# Editing a minibinder against UPF0102 protein E2O60_00695

The target is the bacterial UPF0102 protein E2O60_00695.

Target sequence: MAVNWNQSKGLHYENLAKKYLVQHGLALLKQNYHCRFGEIDLIMLQQEVLCFIEVKYRNSMKFGGAGSAIPVKKQKKIVKTAMFYIAENDRFKQHPVRFDALLIQQQTDRQTTGINWIQSAFYSE

Starting binder: MDDDYPDYQAFRAFRRMKEALRKRGYRGEARYRRFRETGNVQLEFDDAATFDAFMELLLAAPDSSEYGLDLD

Computed backbone of the complex, before any changes:
């Protein structure tokens, strides 16, 4: 019974990130996109830029800023998944692409609590 | 120079949310910063309870655009 809290918490923070980015003028295209190569938390459009966004939640300072990076293995999965999305959605073939991270941090130490939107957190190279 | 207004929509929304939080008794400070070279955006709170209330307020805001509803 209590195990559902962890699944609900992930969706909770994805919804928060979505609403936060909508306040910045981004339009939601897809949430929780899945294909055989992987998954992407949010796919949004910022004007002409197609944004693939990884949402991360942290409530501990012990692993600080080092935990903000997206592991290279996950970056590769996100890139493959994004390419599959574009192949399925021909209208975006000519759009610039960006890979972002949205960090939701709930810490009490010397770092402030809040939301950090990192644009171009990694590249498709 | 008004480089501090990168998005009037977001700025106004966060200002209204901050006022709503004050009316509810939350006194934490919030700082909104945009980094021009990277485009990165930070919204920072100095009080966890105020940030928790902000998150609940943001989640409760109407989302009139359900992406599945309007994609057809």
């Amino acid at each position: 019974m209590a195990v559902n809290w962890n699944q609900s918490k992930g969706l909770h923070y994805e919804n928060l990130a979505k609403k936060y980015l909508v306040q910045h003028g981004l339009a939601l295209l897809k949430q929780n996109y899945h294909c055989r190569f992987g998954e992407i938390d949010l796919i949004m459009l910022q004007q002409e830029v197609l944004c693939f966004i990884e949402v991360k939640y942290r409530n501990s300072m012990k692993f600080g800023g080092a935990g903000s990076a997206i592991p290279v293995k996950k970056q590769k999965k996100i890139v493959k998944t994004a390419m599959f999305y574009i192949a399925e959605n021909d209208r975006f073939k000519q759009h610039p692409v960006r890979f972002d991270a949205l960090l939701i941090q709930q810490q009490t130490d010397r770092q402030t609590t809040g939301i950090n939107w990192i644009q171009s957190a990694f590249y498709s190279e | 120079m008004d480089d501090d207004y990168p998005d009037y929509q977001a700025f106004r929304a966060f200002r209204r949310m901050k006022e709503a939080l004050r009316k509810r008794g939350y006194r934490g400070e919030a700082r909104y910063r945009r980094f021009r070279e990277t485009g990165n955006v930070q919204l920072e709170f100095d009080d966890a309870a105020t940030f928790d209330a902000f998150m609940e307020l943001l989640l409760a805001a109407p989302d009139s655009s359900e992406y599945g509803l309007d994609l057809d």

Every structure and binding outcome here comes from a computer prediction, not a measurement.

## Trial 1: L43F and A61L

Problem: The starting binder is our reference until a variant beats it. Its L43 rests on target Y20 and pairs backbones with I115, while its A61 backbone hydrogen-bonds to target K19. Is L43F with A61L a gain, a loss or neutral?

Solution: A large predicted loss. The backbone bonds survive, F43 also reaches target H24, and L61 meets target Q23. The added contacts don't explain the drop.

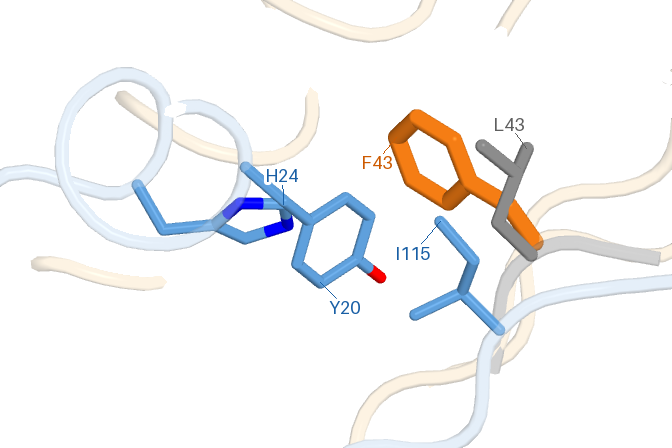
L43F beside target Y20, H24 and I115, with the old side chain gray, the new one orange and the target's residues blue. In every panel, a dashed line is a polar contact in that particular model; a bond that most other predictions lack is treated as absent in the text.

## Trial 2: L43A

Problem: L43A shortens the same strand leucine, which lies against target Y20. Worth it?

Solution: Probably not; binding is predicted to fall. A43 still touches Y20, but binder N40 loses its hydrogen bond to target Q119. Alanine may be too small to seat the strand well.

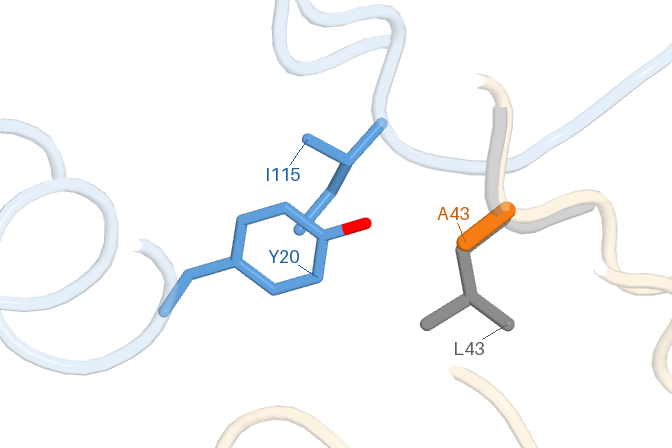
L43A beside target Y20 and I115.

## Trial 3: D3P

Problem: Binder D3 sits in a loop with no lasting target contact. Does D3P make a stronger or weaker binder?

Solution: Neither; it is predicted to be on par with the reference, probably because proline also stays off the target.

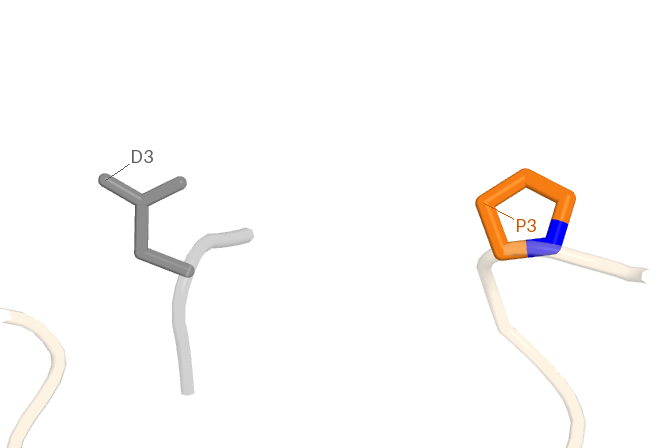
D3P, with the old binder laid onto the new pose and no target residue nearby.

## Trial 4: V41E

Problem: Binder V41 leans on target W117 and pairs with its backbone. Does V41E lose or gain affinity?

Solution: It loses predicted affinity. E41 adds a hydrogen bond to target H24, but binder Y32 lets go of that histidine and binder L43 leaves target Y20. The long, charged side chain seems to disrupt its neighbors.

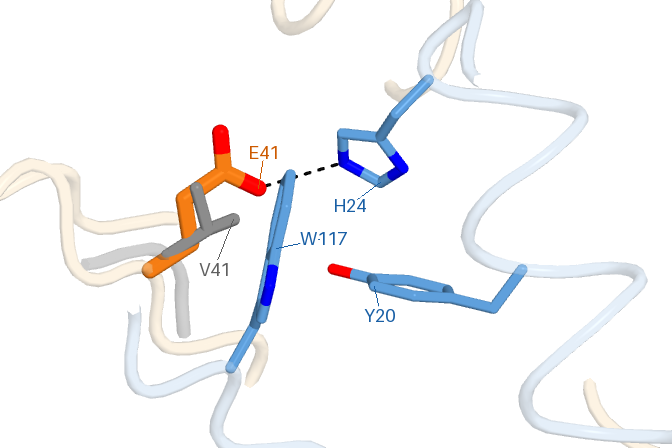
V41E with target Y20, H24 and W117.

## Trial 5: M17F and F45H

Problem: Binder M17, in the first helix, grazes target Q23, and binder F45 pairs backbones with target T113. M17F with F45H: keep or toss?

Solution: Toss; predicted binding is far worse. The complex cannot be modelled reliably, so there are no contacts to implicate either edit.

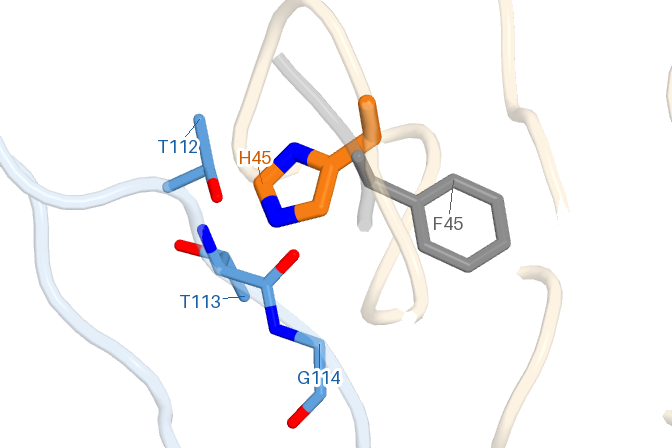
F45H laid onto the reference pose, near target T112, T113 and G114.

## Trial 6: M55Q

Problem: M55, in the binder's second helix, nestles against target L16 and Q106. Is M55Q a gain, a loss or neutral?

Solution: A large computed loss. Q55 keeps L16 and hydrogen-bonds to target H12, but leaves Q106. Binder L59 and Y32 also lose packing on target H12 and H24, respectively. A polar amide probably suits the greasy patch around L16 poorly.

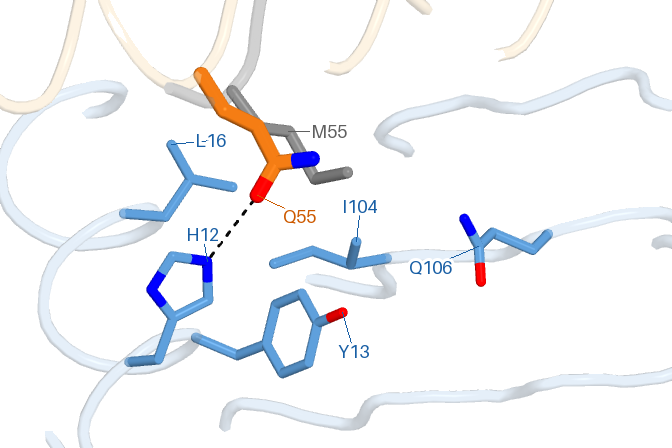
M55Q among target H12, L16 and Q106.

## Trial 7: E44L and A48P

Problem: Binder E44, on the pairing strand, skims target T113 and G114. Binder A48, in the second helix, has no regular partner. Are E44L and A48P worth it?

Solution: Probably, yes. A gain is predicted, and both edits enter the reference. L44 and P48 only brush the target, while the backbone of binder D46 gains a hydrogen bond to target R110. Leucine may favor the strand and proline may steady the helix's start, but neither is tested alone.

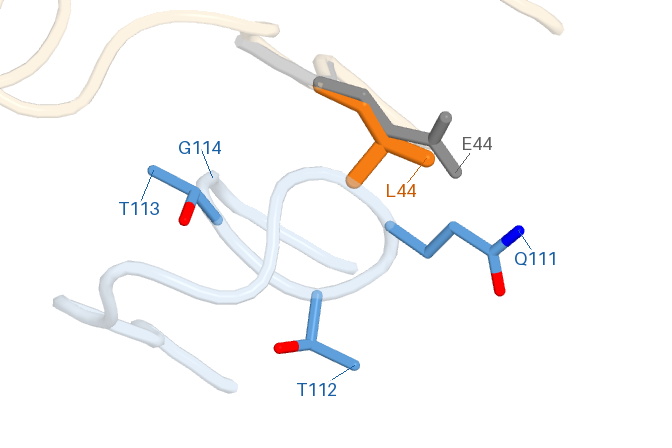
E44L beside target Q111, T113 and G114.

## Trial 8: V41T

Problem: Binder V41 lies against target W117, their backbones paired. Is the V41T variant stronger or weaker than the reference?

Solution: Stronger, by prediction, and it becomes the reference. T41 keeps the pairing and trades W117 packing for a hydrogen bond to target Y20. Binder A10, N40 and Q42 gain contacts with target Q23, W117 and N116, respectively, though the bond from binder D46 goes. Threonine likely works by offering a hydroxyl at valine's size, without glutamate's length or charge.

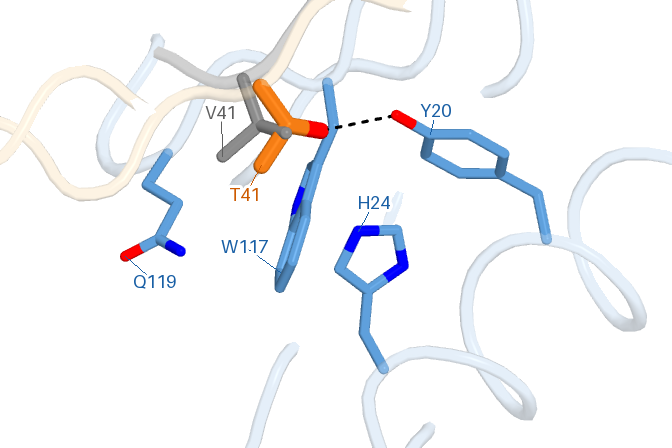
V41T with target Y20, H24, W117 and Q119.

## Trial 9: L69R

Problem: Binder L69 is a loop residue with no persistent target contact. Does L69R lose or gain affinity?

Solution: Neither is expected. Arginine finds no partner, so its charge probably matters little here.

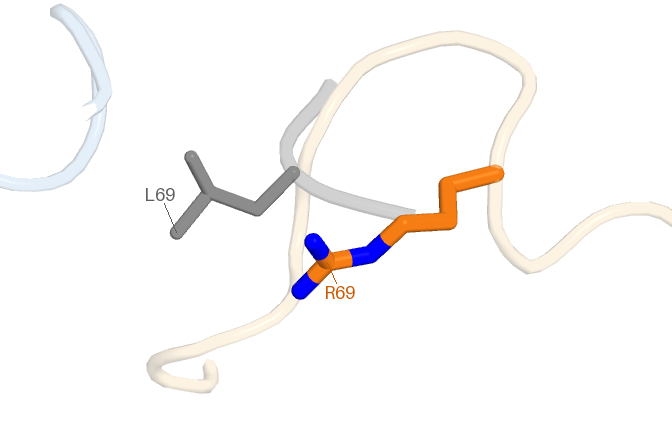
L69R, with the old binder laid onto the new pose and no target residue in range.

## Trial 10: Y32I

Problem: Y32, on the binder's first strand, presses against target H24 and hydrogen-bonds to it. Y32I: keep or toss?

Solution: Toss; modelled binding worsens sharply. I32 hardly reaches target Y20 and H24, although binder T41 now touches H24. Isoleucine lacks both the ring and the hydroxyl that apparently hold this histidine.

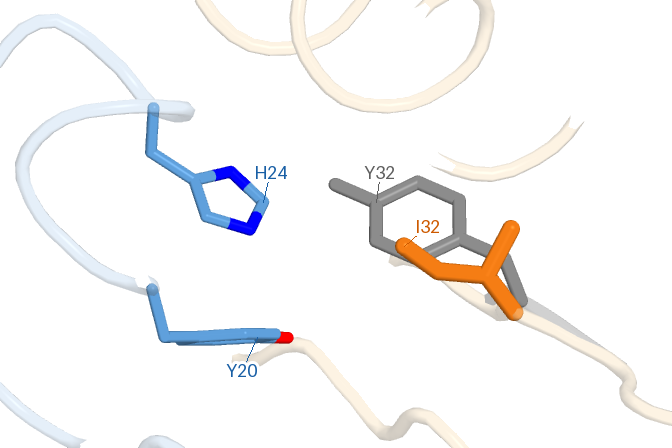
Y32I near target Y20 and H24.

## Trial 11: L43F and F51Y

Problem: Binder L43 rests on target Y20, and binder F51 sits among target I104, Q106, T113, G114 and I115. Is L43F with F51Y a gain, a loss or neutral?

Solution: A large predicted loss, with no dependable binding pose. Both edits add bulk, so crowding is a possible cause.

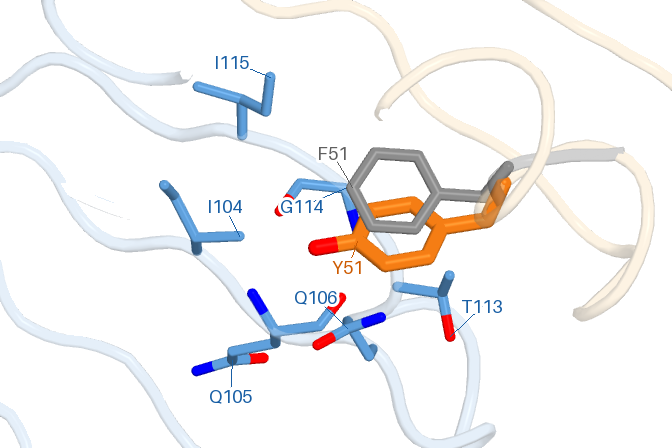
F51Y laid onto the reference pose, among target I104, Q106, T113 and I115.

## Trial 12: L69I

Problem: L69I reshapes a binder loop leucine that has no steady hold on the target. Worth it?

Solution: Not for binding; no change is expected. I69 touches target L29, but this contact outside the main site seems to add little.

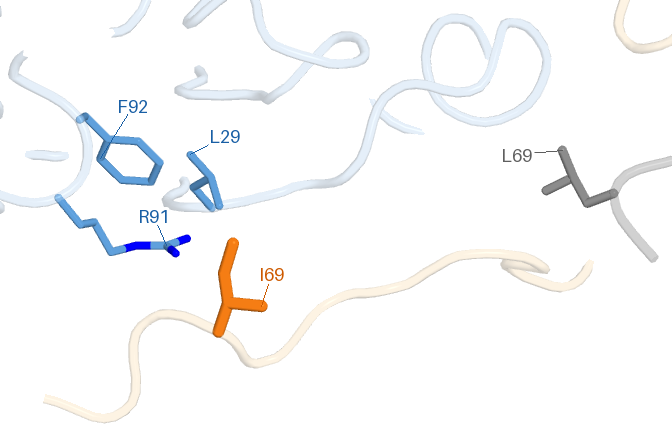
L69I near target L29, R91 and F92, with the old binder laid onto the new pose.

## Trial 13: A13Q

Problem: A13, in the binder's first helix, just grazes target Q23. Does A13Q bind more strongly or more weakly?

Solution: Neither, according to the prediction. Q13 makes fuller contact with Q23, apparently too modest an addition to matter.

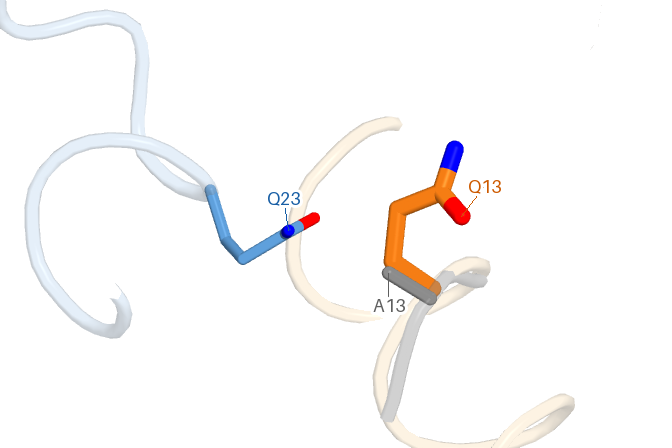
A13Q beside target Q23.

## Trial 14: F14L and D63T

Problem: In the reference, the first helix's F14 covers target Y20, Q23 and H24, and loop residue D63 forms a salt bridge with target K19. Do F14L and D63T together lose or gain affinity?

Solution: They lose computed affinity. L14 has no lasting target contact, and uncharged T63 only brushes K19. The missing ring, the missing charge or both could be responsible.

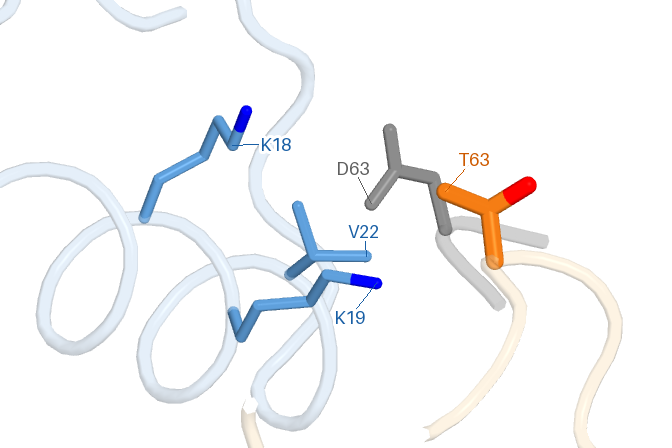
D63T near target K18, K19 and V22.

## Trial 15: L58I

Problem: L58, in the binder's second helix, fits against target L16, K19 and Y20. L58I: keep or toss?

Solution: Toss; binding is predicted to worsen. I58 keeps K19 and adds a backbone hydrogen bond to it, but loses L16 and Y20. Isoleucine branches nearer the backbone, which probably spoils the fit.

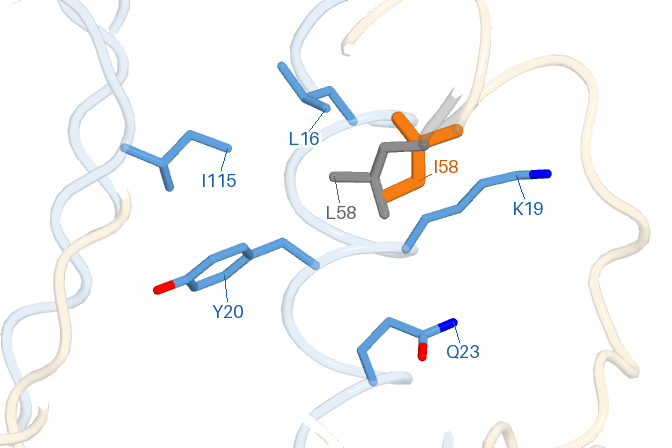
L58I among target L16, K19 and Y20.

## Trial 16: L43K and D52N

Problem: Binder L43 contacts target Y20 and I115, and binder D52, in the second helix, hydrogen-bonds to target Q106. Is L43K with D52N a gain, a loss or neutral?

Solution: A large predicted loss, and the binder cannot be placed with confidence. A charge in leucine's nonpolar site is a plausible cause, though D52N may contribute.

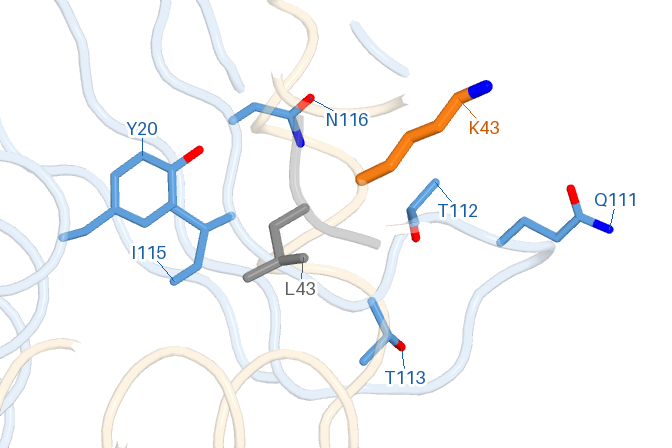
L43K laid onto the reference pose, near target Y20, I115 and N116.

## Trial 17: F51Y

Problem: From the second helix, binder F51 touches target I104, Q106 and T113 through I115. Is F51Y worth it alone?

Solution: Not for binding; little change is expected. Y51 gives up I104 and I115, while binder M55 picks up I115, perhaps compensating. This tolerance points to L43F, alone or in combination, as the trouble in trial 11.

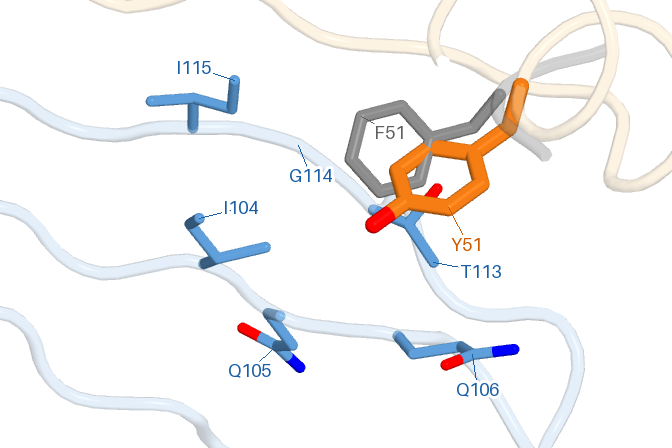
F51Y among target I104, Q106, T113, G114 and I115.

## Trial 18: M17N

Problem: Binder M17 makes only glancing contact with target Q23. Is the M17N variant stronger or weaker than the reference?

Solution: Far weaker in the prediction, with no trustworthy pose. So slight a contact cannot explain that; methionine may instead support the binder's own fold.

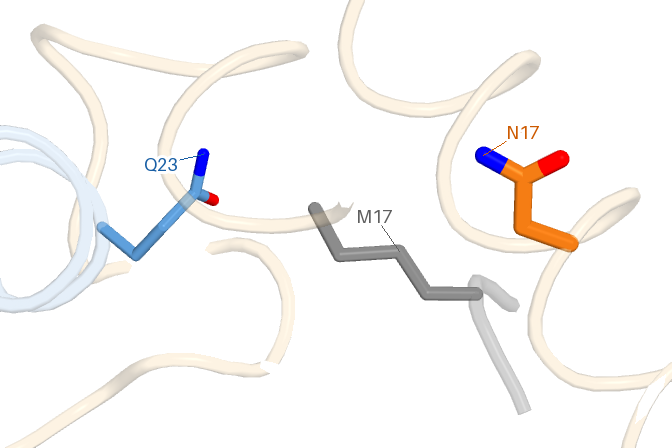
M17N laid onto the reference pose, near target Q23.

## Trial 19: F14Y and L59Q

Problem: Binder F14 lies over target Y20, Q23 and H24, and binder L59, in the second helix, meets target N15 and L16. Do F14Y and L59Q lose or gain affinity?

Solution: Predicted affinity falls steeply. Y14 loses steady contact with the target, and Q59 swaps its packing for a backbone hydrogen bond to target K19. Added polarity at either site could be to blame.

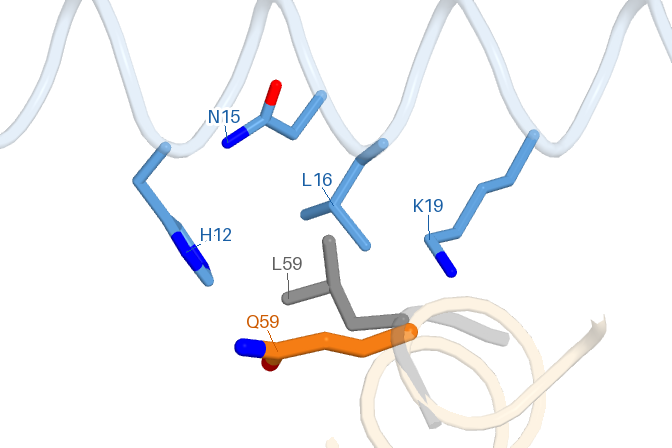
L59Q near target H12, N15, L16 and K19.

## What this target wants from a binder

The best design comes from trial 8. It carries E44L, A48P and V41T, and is predicted to bind far better than the start, with a confidently modelled interface.

Final binder: MDDDYPDYQAFRAFRRMKEALRKRGYRGEARYRRFRETGNTQLLFDDPATFDAFMELLLAAPDSSEYGLDLD

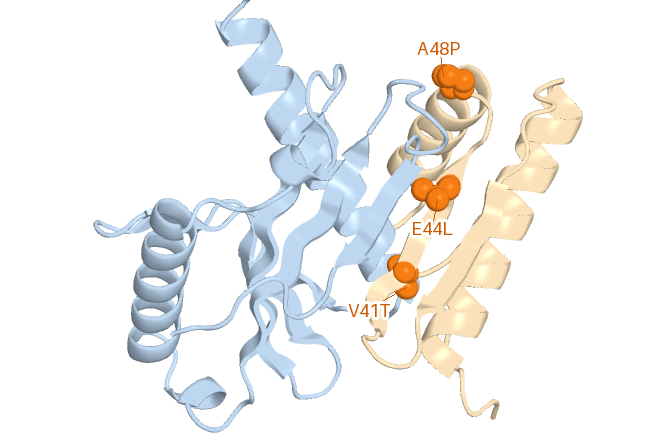
The final complex, with the target pale blue, the binder pale orange and the side chains changed by V41T, E44L and A48P as orange spheres.

The predictions favor a binder strand whose positions 41, 43 and 45 pair with the backbone of target W117, I115 and T113. Facing target Y20, they prefer a small, hydrogen-bonding threonine at 41 and a medium-sized leucine at 43. Binder L44 and P48 are favored as a pair.

Along the target's helix, the favored design places binder F14 and Y32, both aromatic, around target H24. Its nonpolar M55, L58 and L59 surround target L16, and its acidic D63 meets target K19. Binder position 51 lays a ring against the target's strands, and either phenylalanine or tyrosine serves.

In the binder, the predictions argue against glutamate at 41, alanine at 43, glutamine at 55, isoleucine at 32 or 58, and replacing M17. Bulk or charge at 43 and changes at 14 also look risky, though that evidence comes from paired edits. The edits tried at 3, 13 and 69 leave predicted binding about the same.